Student: The chemical problem here is how to grip a surface that mixes charges of both signs with hydrophobic patches and exposed backbone. The target is a bacterial hypoxanthine phosphoribosyltransferase, a purine salvage enzyme, and the binder is an 80-residue miniprotein.

Target sequence: MPDSLKILFTHADIEQVIQRLARSIRQDFGQEEIVFVCVLKGSFIFTADLVRAVANPSVVDFIRISSYRNGMTHGNVAITKDLETDIQGKNVVIVEDIIDSGITLTSLRNMLLTRKPKALKICALIDKRARREVQIEGDYVGFSIDKGFVVGYGIDYAEKYRNLRDIFVVEEGE

Starting binder: MSDLSSEEFRAEMKRKLGDLATEKKLKKYVDQYEDYVMLMERYANLSEEERKKHVPPSKAFVKDMLKAFLEGEEEQRKSQ

The two are predicted to dock like this:
């Protein structure tokens, strides 16, 4: 099991990318307050590091979304933990670990837009652009990969590996 | 590993994208290319023993990234 993991991005690689993302966010928002919306659970470590790197006055809040299966149409998003923060008139940055199909993220973005924030931006650590099924773009995007099942740095497989410092590719049959 | 500087990569993307090449999109793509240059340099500086633990970068991976960027922009063009 552990010997099937190869390092894709080290913690040092991740730190350098986070500093780049933070600079881009500061360029857009100056010294204004930012509400960071962490998409649970995979983004929690990335959010913690990103917020501290940006260093603007910050509110941190959390949202959990899933595919809705109990009596709702296929492809709908269910919010299982919603924001406590009123985001009307606020600068909001959604923080994702990975954008792949973009379906859930698009639904989340559209829902949060109805709450009339001053600005709504998307920051993602990893962009799997080749896996995109809808037209959505991250505003602040870290690494680009085309394939690979990744774990670590908050990203899990069956709730395992979130605590690893690096991001790894899971390799078949080792 | 990479044959292109950041400025050469930017020029290549601008040439291939034509009218779709906004400054914001070009900056985003150049930033991601520079991340790969950083990864390639880190990998090149690893000992032989450490390299066995890492995913090796390759030109094929960079080519696939370029293809995905260009195809994504073409799809956006068609939807507008």
């Amino acid at each position: 099991m552990p010997d099937s993991l190869k390092i894709l991005f080290t913690h040092a690689d991740i730190e350098q990318v986070i500093q780049r993302l933070a600079r881009s966010i500061r360029q857009d928002f100056g010294q204004e307050e930012i509400v960071f919306v962490c998409v649970l659970k995979g983004s929690f470590i990335f959010t913690a590091d990103l917020v501290r790197a940006v260093a603007n006055p910050s509110v941190v809040d959390f949202i959990r979304i899933s595919s809705y299966r109990n009596g709702m149409t296929h492809g709908n998003v269910a919010i299982t933990k919603d924001l406590e923060t009123d985001i009307q008139g606020k600068n909001v940055v959604i923080v994702e670990d990975i954008i792949d199909s973009g379906i859930t993220l698009t639904s989340l973005r559209n829902m949060l837009l109805t709450r009339k924030p001053k600005a709504l931006k998307i920051c993602a650590l990893i962009d799997k652009r080749a896996r995109r099924e809808v037209q959505i773009e991250g505003d602040y995007v870290g690494f680009s990969i085309d394939k690979g099942f990744v774990v670590g740095y908050g990203i899990d497989y069956a709730e395992k590996y979130r605590n690893l410092r690096d991001i790894f590719v899971v390799e078949e049959g080792e | 590993m990479s044959d292109l500087s950041s400025e050469e990569f930017r020029a290549e993307m601008k040439r291939k994208l034509g009218d779709l090449a906004t400054e914001k999109k070009l900056k985003k793509y150049v930033d991601q290319y520079e991340d790969y240059v950083m990864l390639m340099e880190r990998y090149a500086n690893l000992s032989e023993e450490e390299r066995k633990k890492h995913v090796p970068p390759s030109k094929a991976f960079v080519k696939d990234m370029l293809k995905a960027f260009l195809e994504g922009e073409e799809e956006q063009r068609k939807s507008q």

Tutor: All the structures and binding effects we discuss are computed, and none is measured. At the start, the binder's second helix lies across target D13, Q16 and R20, while binder K53 and V55 hydrogen bond to the backbone of target strand residue I7. Each step is compared with the best design so far, the baseline.

Student: Will the mutations R42F and S79T let the binder engage the target more strongly?

Tutor: No, far less strongly, by prediction. Binder R42 packs on target T10 and D13 and forms a salt bridge with D13, while binder S79 hydrogen bonds to target Q135. Phenylalanine cannot pair with a carboxylate, a plausible cause, but the variant has no reliable pose to inspect.

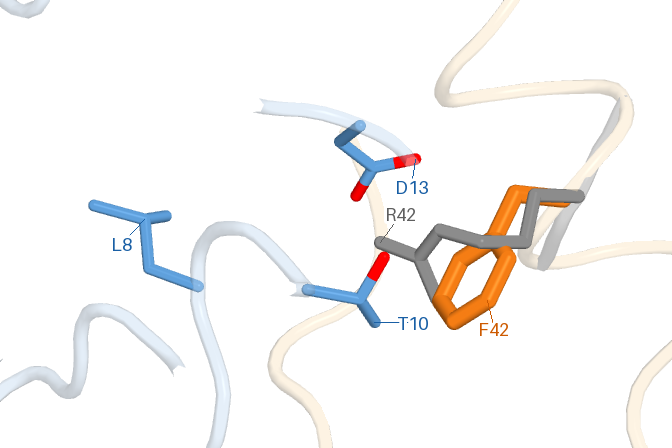
R42F near target L8, T10 and D13, with the variant overlaid on the earlier pose; in close-ups, old side chains are gray, new ones orange and target residues blue. Dashes in these pictures mark polar contacts in a single prediction; the text follows the consensus of the predictions, so the two can differ.

Student: Up, down or flat: how do K53L, V55L and F61T affect binding?

Tutor: About flat in the prediction, so the baseline stays. Both leucines keep the backbone bonds to target I7, and L55 covers target K6, L8 and V169 as valine does. Binder position 61 only grazes the target either way. The pose shifts, trading contacts elsewhere. Backbone pairing probably explains the tolerance, since it needs no particular side chain.

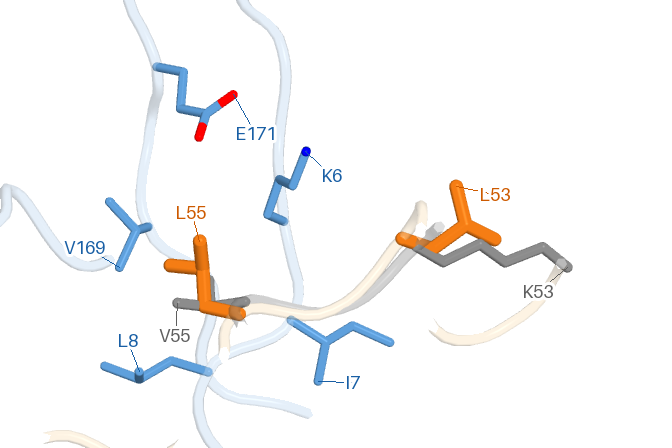
V55L and K53L beside target K6, I7, L8, V169 and E171.

Student: Do D35E and Q76T compromise binding?

Tutor: Yes, they are predicted to. Binder E35 keeps the salt bridge with target R20 and adds packing on V17 and F143, but binder T76 loses the hydrogen bond to target E137. That loss may matter, or the longer acid may sit poorly against hydrophobic residues.

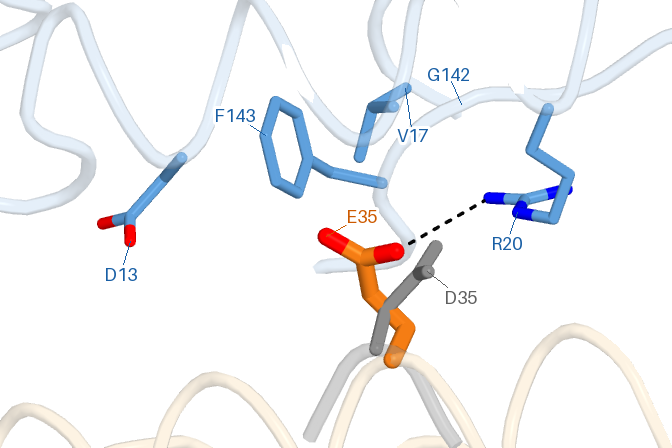
D35E among target D13, V17, R20, G142 and F143.

Student: Is the interaction likely to be reinforced by V62P, G72I and E73S?

Tutor: Yes, it is predicted to be reinforced, and this becomes the baseline. Binder V62 has no lasting contact, whereas proline packs on target S144 and I145 and may stiffen its loop. E73S removes an acid close to target E137, and I72 makes no stable contact. The pose shifts, adding hydrogen bonds from binder K27 to target S24 and from binder K63's backbone to target D146. No single mutation can be credited.

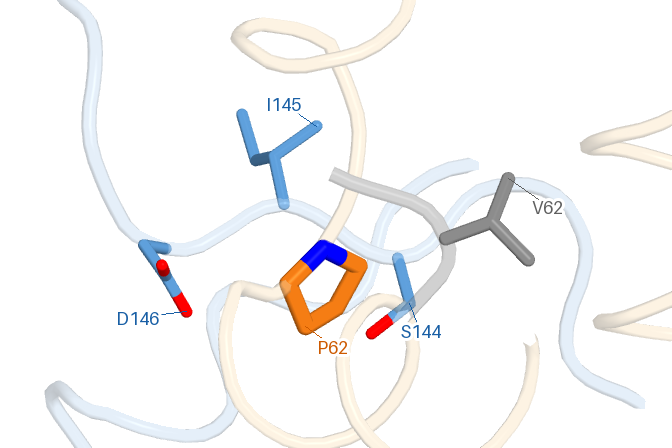
V62P by target S144, I145 and D146, with the old binder overlaid on the new pose.

Student: What consequence do K27W, K28F and Q32E have?

Tutor: Predicted binding becomes weaker. Binder W27 loses the bond to target S24, and F28 exchanges a salt bridge with target E137 for packing on R129. In the shifted pose, binder E32 gains packing on target F143 and hydrogen bonds to S144, apparently too little to make up for the lysines.

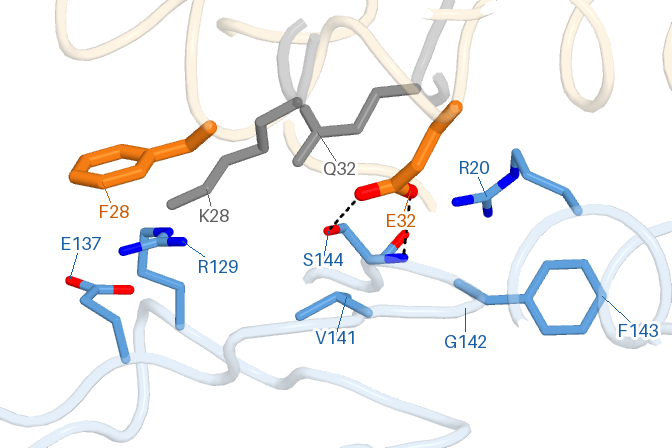
Q32E and K28F with target R20, R129, E137 and V141 through S144.

Student: Will K28V and K63Y give stronger engagement?

Tutor: No, the modelled engagement is weaker. Binder Y63 keeps the backbone bond to target D146, but V28 only brushes target R129. Losing the E137 salt bridge is the likelier cause, even though it also removes a positive charge near R129.

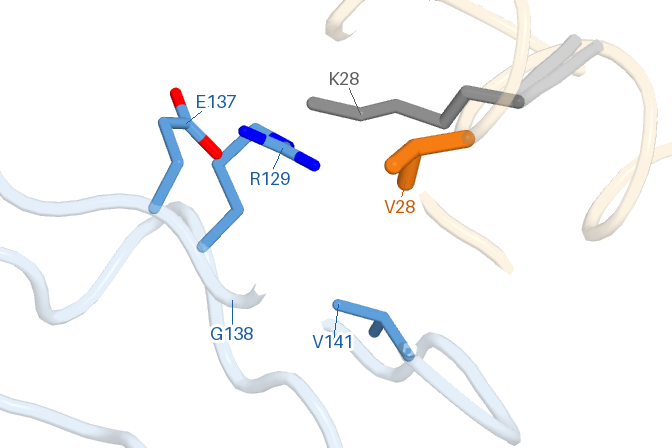
K28V near target R129, E137, G138 and V141.

Student: Up, down or flat for M38N, R42S and A60W?

Tutor: Sharply down, as computed. Binder N38 still packs on target Q16 but leaves D13, and S42 offers D13 a hydrogen bond in place of a salt bridge and packing. Binder W60 packs on target L8, F9 and I145, which alanine only skims. The weakened hold around D13 may outweigh that, or the tryptophan may itself fit badly.

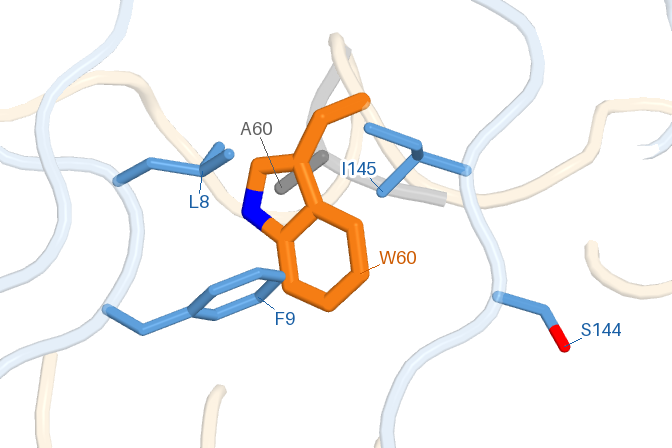
A60W against target L8, F9, S144 and I145.

Student: Do K27R and E34Q compromise binding relative to the baseline?

Tutor: No, they roughly match it in the prediction, and are not kept. Binder R27 swaps the hydrogen bond to target S24 for a salt bridge with target D28, seemingly an even trade. Binder position 34 goes from no lasting contact to grazing target R20.

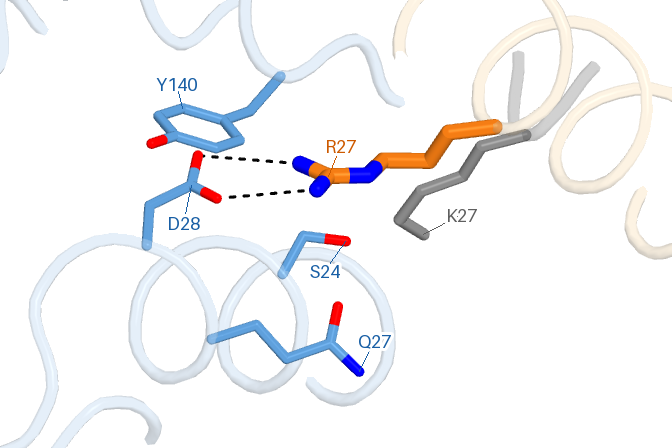
K27R near target S24, Q27, D28 and Y140.

Student: Are A60Y and K63P likely to reinforce the interaction?

Tutor: Yes, the prediction improves, and both join the baseline. Where alanine makes only glancing contact, binder Y60 packs on target L8, K147, G148 and V169, pairs backbones with D146 and hydrogen bonds to E171. Tyrosine offers a flat ring with a polar tip, which seems to suit this mixed patch. Binder P63 packs on target D146 in place of a backbone bond, and may share the credit.

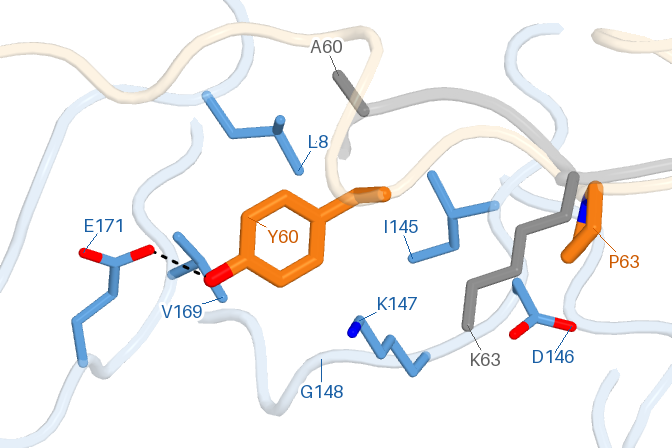
A60Y and K63P with target L8, I145 through G148, V169 and E171.

Student: What do D31W, P57Q and M65A do to binding?

Tutor: It is predicted to become much weaker, with no trustworthy pose. In the baseline, binder D31 forms a salt bridge with target R20, M65 packs on target S144 and P57 grazes target L8. Lost charge pairing, lost packing or a looser loop could each contribute.

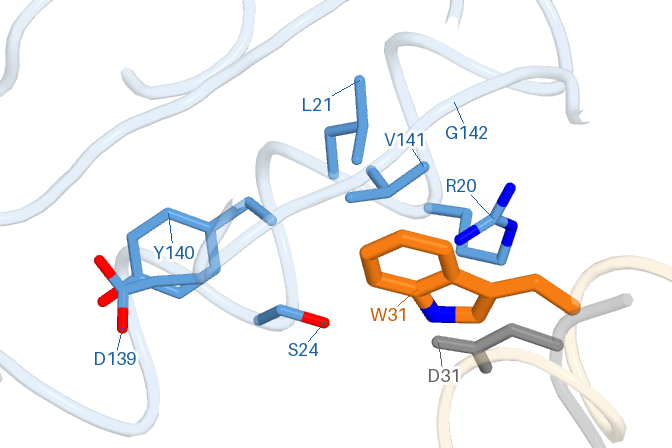
D31W near target R20, L21, S24 and D139 through G142, with the variant overlaid on the earlier pose.

Student: Will L39H and P63H let the binder engage more strongly?

Tutor: No, less strongly in the model. Binder L39 packs on target F9, D13 and F143, while histidine merely brushes L8. Binder H63 replaces packing on target D146 with a backbone bond. A polar ring is probably a poor substitute for leucine against two phenylalanines.

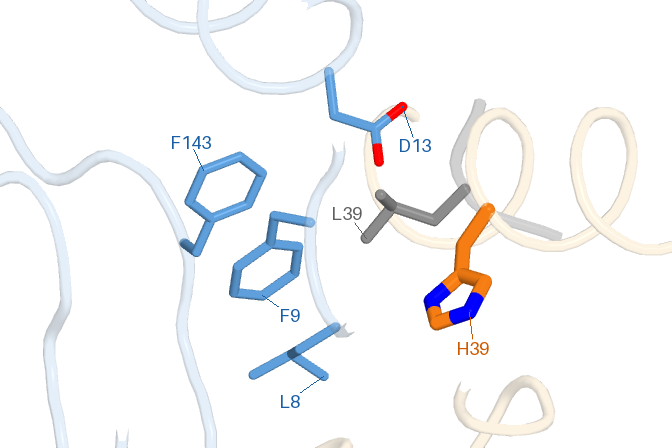
L39H near target L8, F9, D13 and F143.

Student: Up, down or flat with Q32M and Y60E?

Tutor: Far down, by prediction. Binder M32 loses the hydrogen bond to target S144. Binder E60 still hydrogen bonds to the backbone of target D146, but gives up the ring's broad packing and puts one acid beside another. The pose shifts, and binder K28 loses its salt bridge too.

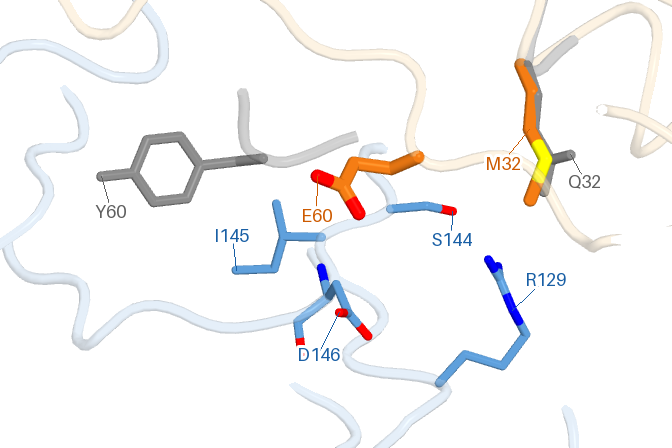
Y60E and Q32M with target R129 and S144 through D146, the old binder overlaid on the new pose.

Student: Do D35N and K59H compromise binding?

Tutor: No, they are a predicted improvement and form the new baseline. Binder N35 trades the salt bridge with target R20 for hydrogen bonds to R20 and the backbone of G142. An amide can donate as well as accept, which may suit this spot, and binder D31 still supplies R20 with a countercharge. Binder Q32 also gains contacts with target G142 and F143. Binder H59 loses a salt bridge with target E171 and only grazes K147, so its contacts explain no gain.

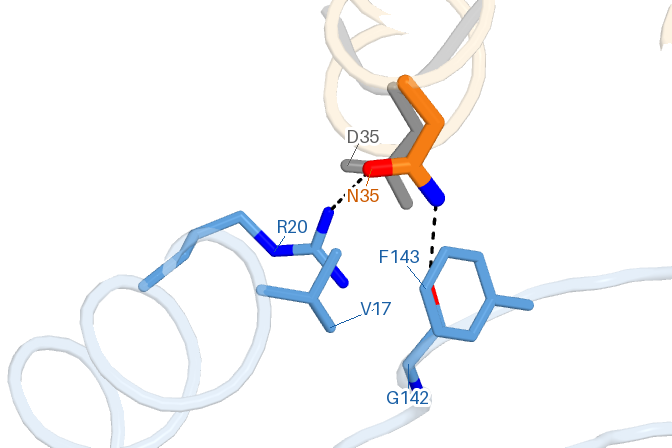
D35N with target V17, R20, G142 and F143.

Student: Is the interaction likely to be reinforced by Y60W and P62L?

Tutor: No, it is predicted to be badly undermined. Binder W60 packs on target L8, F9 and I145, abandoning K147, G148, V169 and the backbone pairing with D146. Binder L62 loses proline's packing on target S144 and I145. The larger ring and more flexible loop may both disturb the fit.

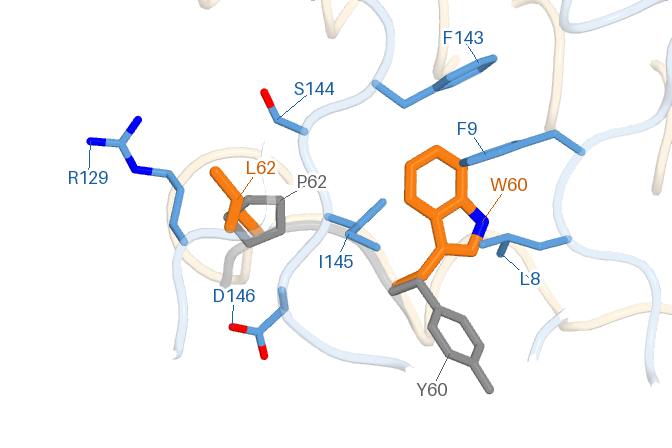
Y60W and P62L with target L8, F9, R129 and F143 through D146.

Student: What consequence do L39T and R42Q have?

Tutor: Predicted binding becomes far weaker, and no pose is dependable. In the baseline, binder L39 covers target F9 and D13, while R42 pairs with D13, packs on T10 and bonds to L8's backbone. Threonine is shorter and glutamine uncharged, so two neighbouring anchors are probably weakened together.

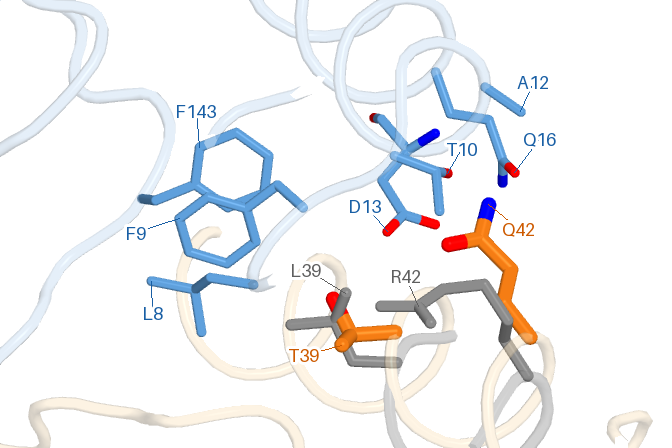
R42Q and L39T near target L8, F9, T10, A12, D13, Q16 and F143, with the variant overlaid on the earlier pose.

Student: Will D31W, paired with H54V, give stronger engagement?

Tutor: No, weaker, as predicted. Binder W31 packs on target R20 and L21 and hydrogen bonds to the backbone of V141 and G142, but loses the R20 salt bridge, although binder E34 forms one. Binder V54 gives up histidine's packing on target I7. Either loss could outweigh the new contacts.

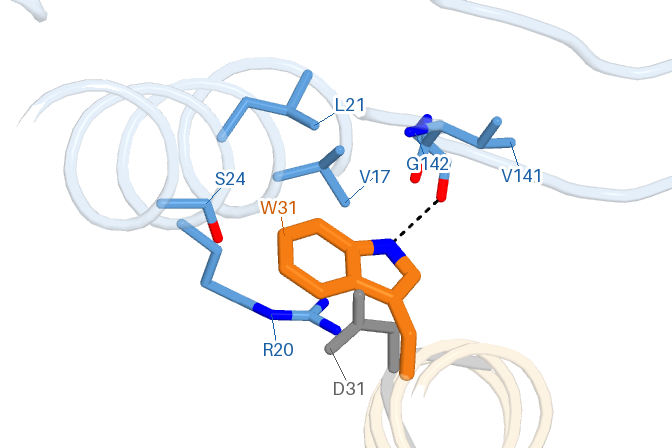
D31W with target V17, R20, L21, S24, V141 and G142.

Student: Up, down or flat for K28E and L39Y?

Tutor: Down, in the prediction. Binder E28 exchanges the salt bridge with target E137 for one with R129, but lies near the acidic target D127. Binder Y39 leaves target F9 and D13 and only skims L8, suggesting that a ring fits poorly here even when it is more hydrophobic than histidine.

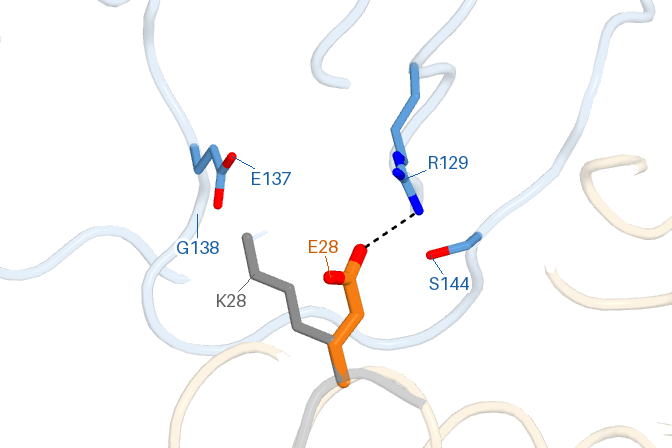
K28E near target R129, E137, G138 and S144.

Student: Which design comes out best overall?

Tutor: The one carrying D35N, K59H, A60Y, V62P, K63P, G72I and E73S. It is predicted to bind far better than the start, with a confidently modelled interface.

Final binder: MSDLSSEEFRAEMKRKLGDLATEKKLKKYVDQYENYVMLMERYANLSEEERKKHVPPSHYFPPDMLKAFLEISEEQRKSQ

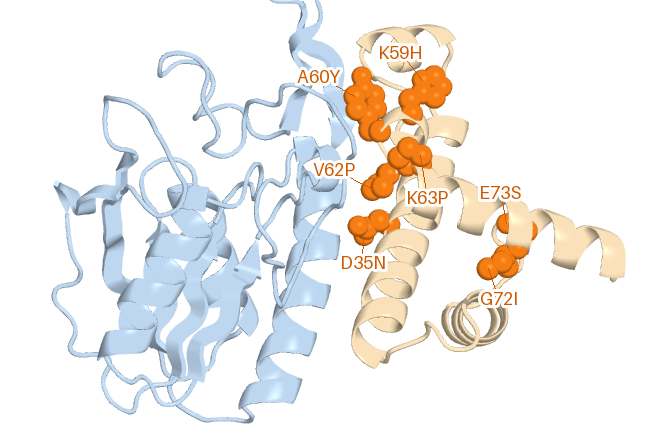
The whole final complex, with the target pale blue, the binder pale orange and side chains that differ from the start as orange spheres.

Student: So what does this target want from a binder?

Tutor: The predictions favor a helix with complementary charges: binder K28 for target E137, D31 for R20 and R42 for D13. Between these, they favor amides at binder 32 and 35 for the backbone around target G142, with M38 on target D13 and Q16 and an aliphatic L39 on target F9.

They also favor keeping backbone pairing from binder 53 and 55 to target I7, where leucines are tolerated, with H54 packing alongside. Binder Y60 covers the patch from target L8 to V169, and prolines at binder 62 and 63 lie against target S144 through D146.

They disfavor removing those three charges, replacing L39 with a ring or a short polar residue, and putting tryptophan or an acid at binder 60. Added packing often fails to compensate where a salt bridge is lost. Since mutations always come in groups here, each single-position preference remains an inference.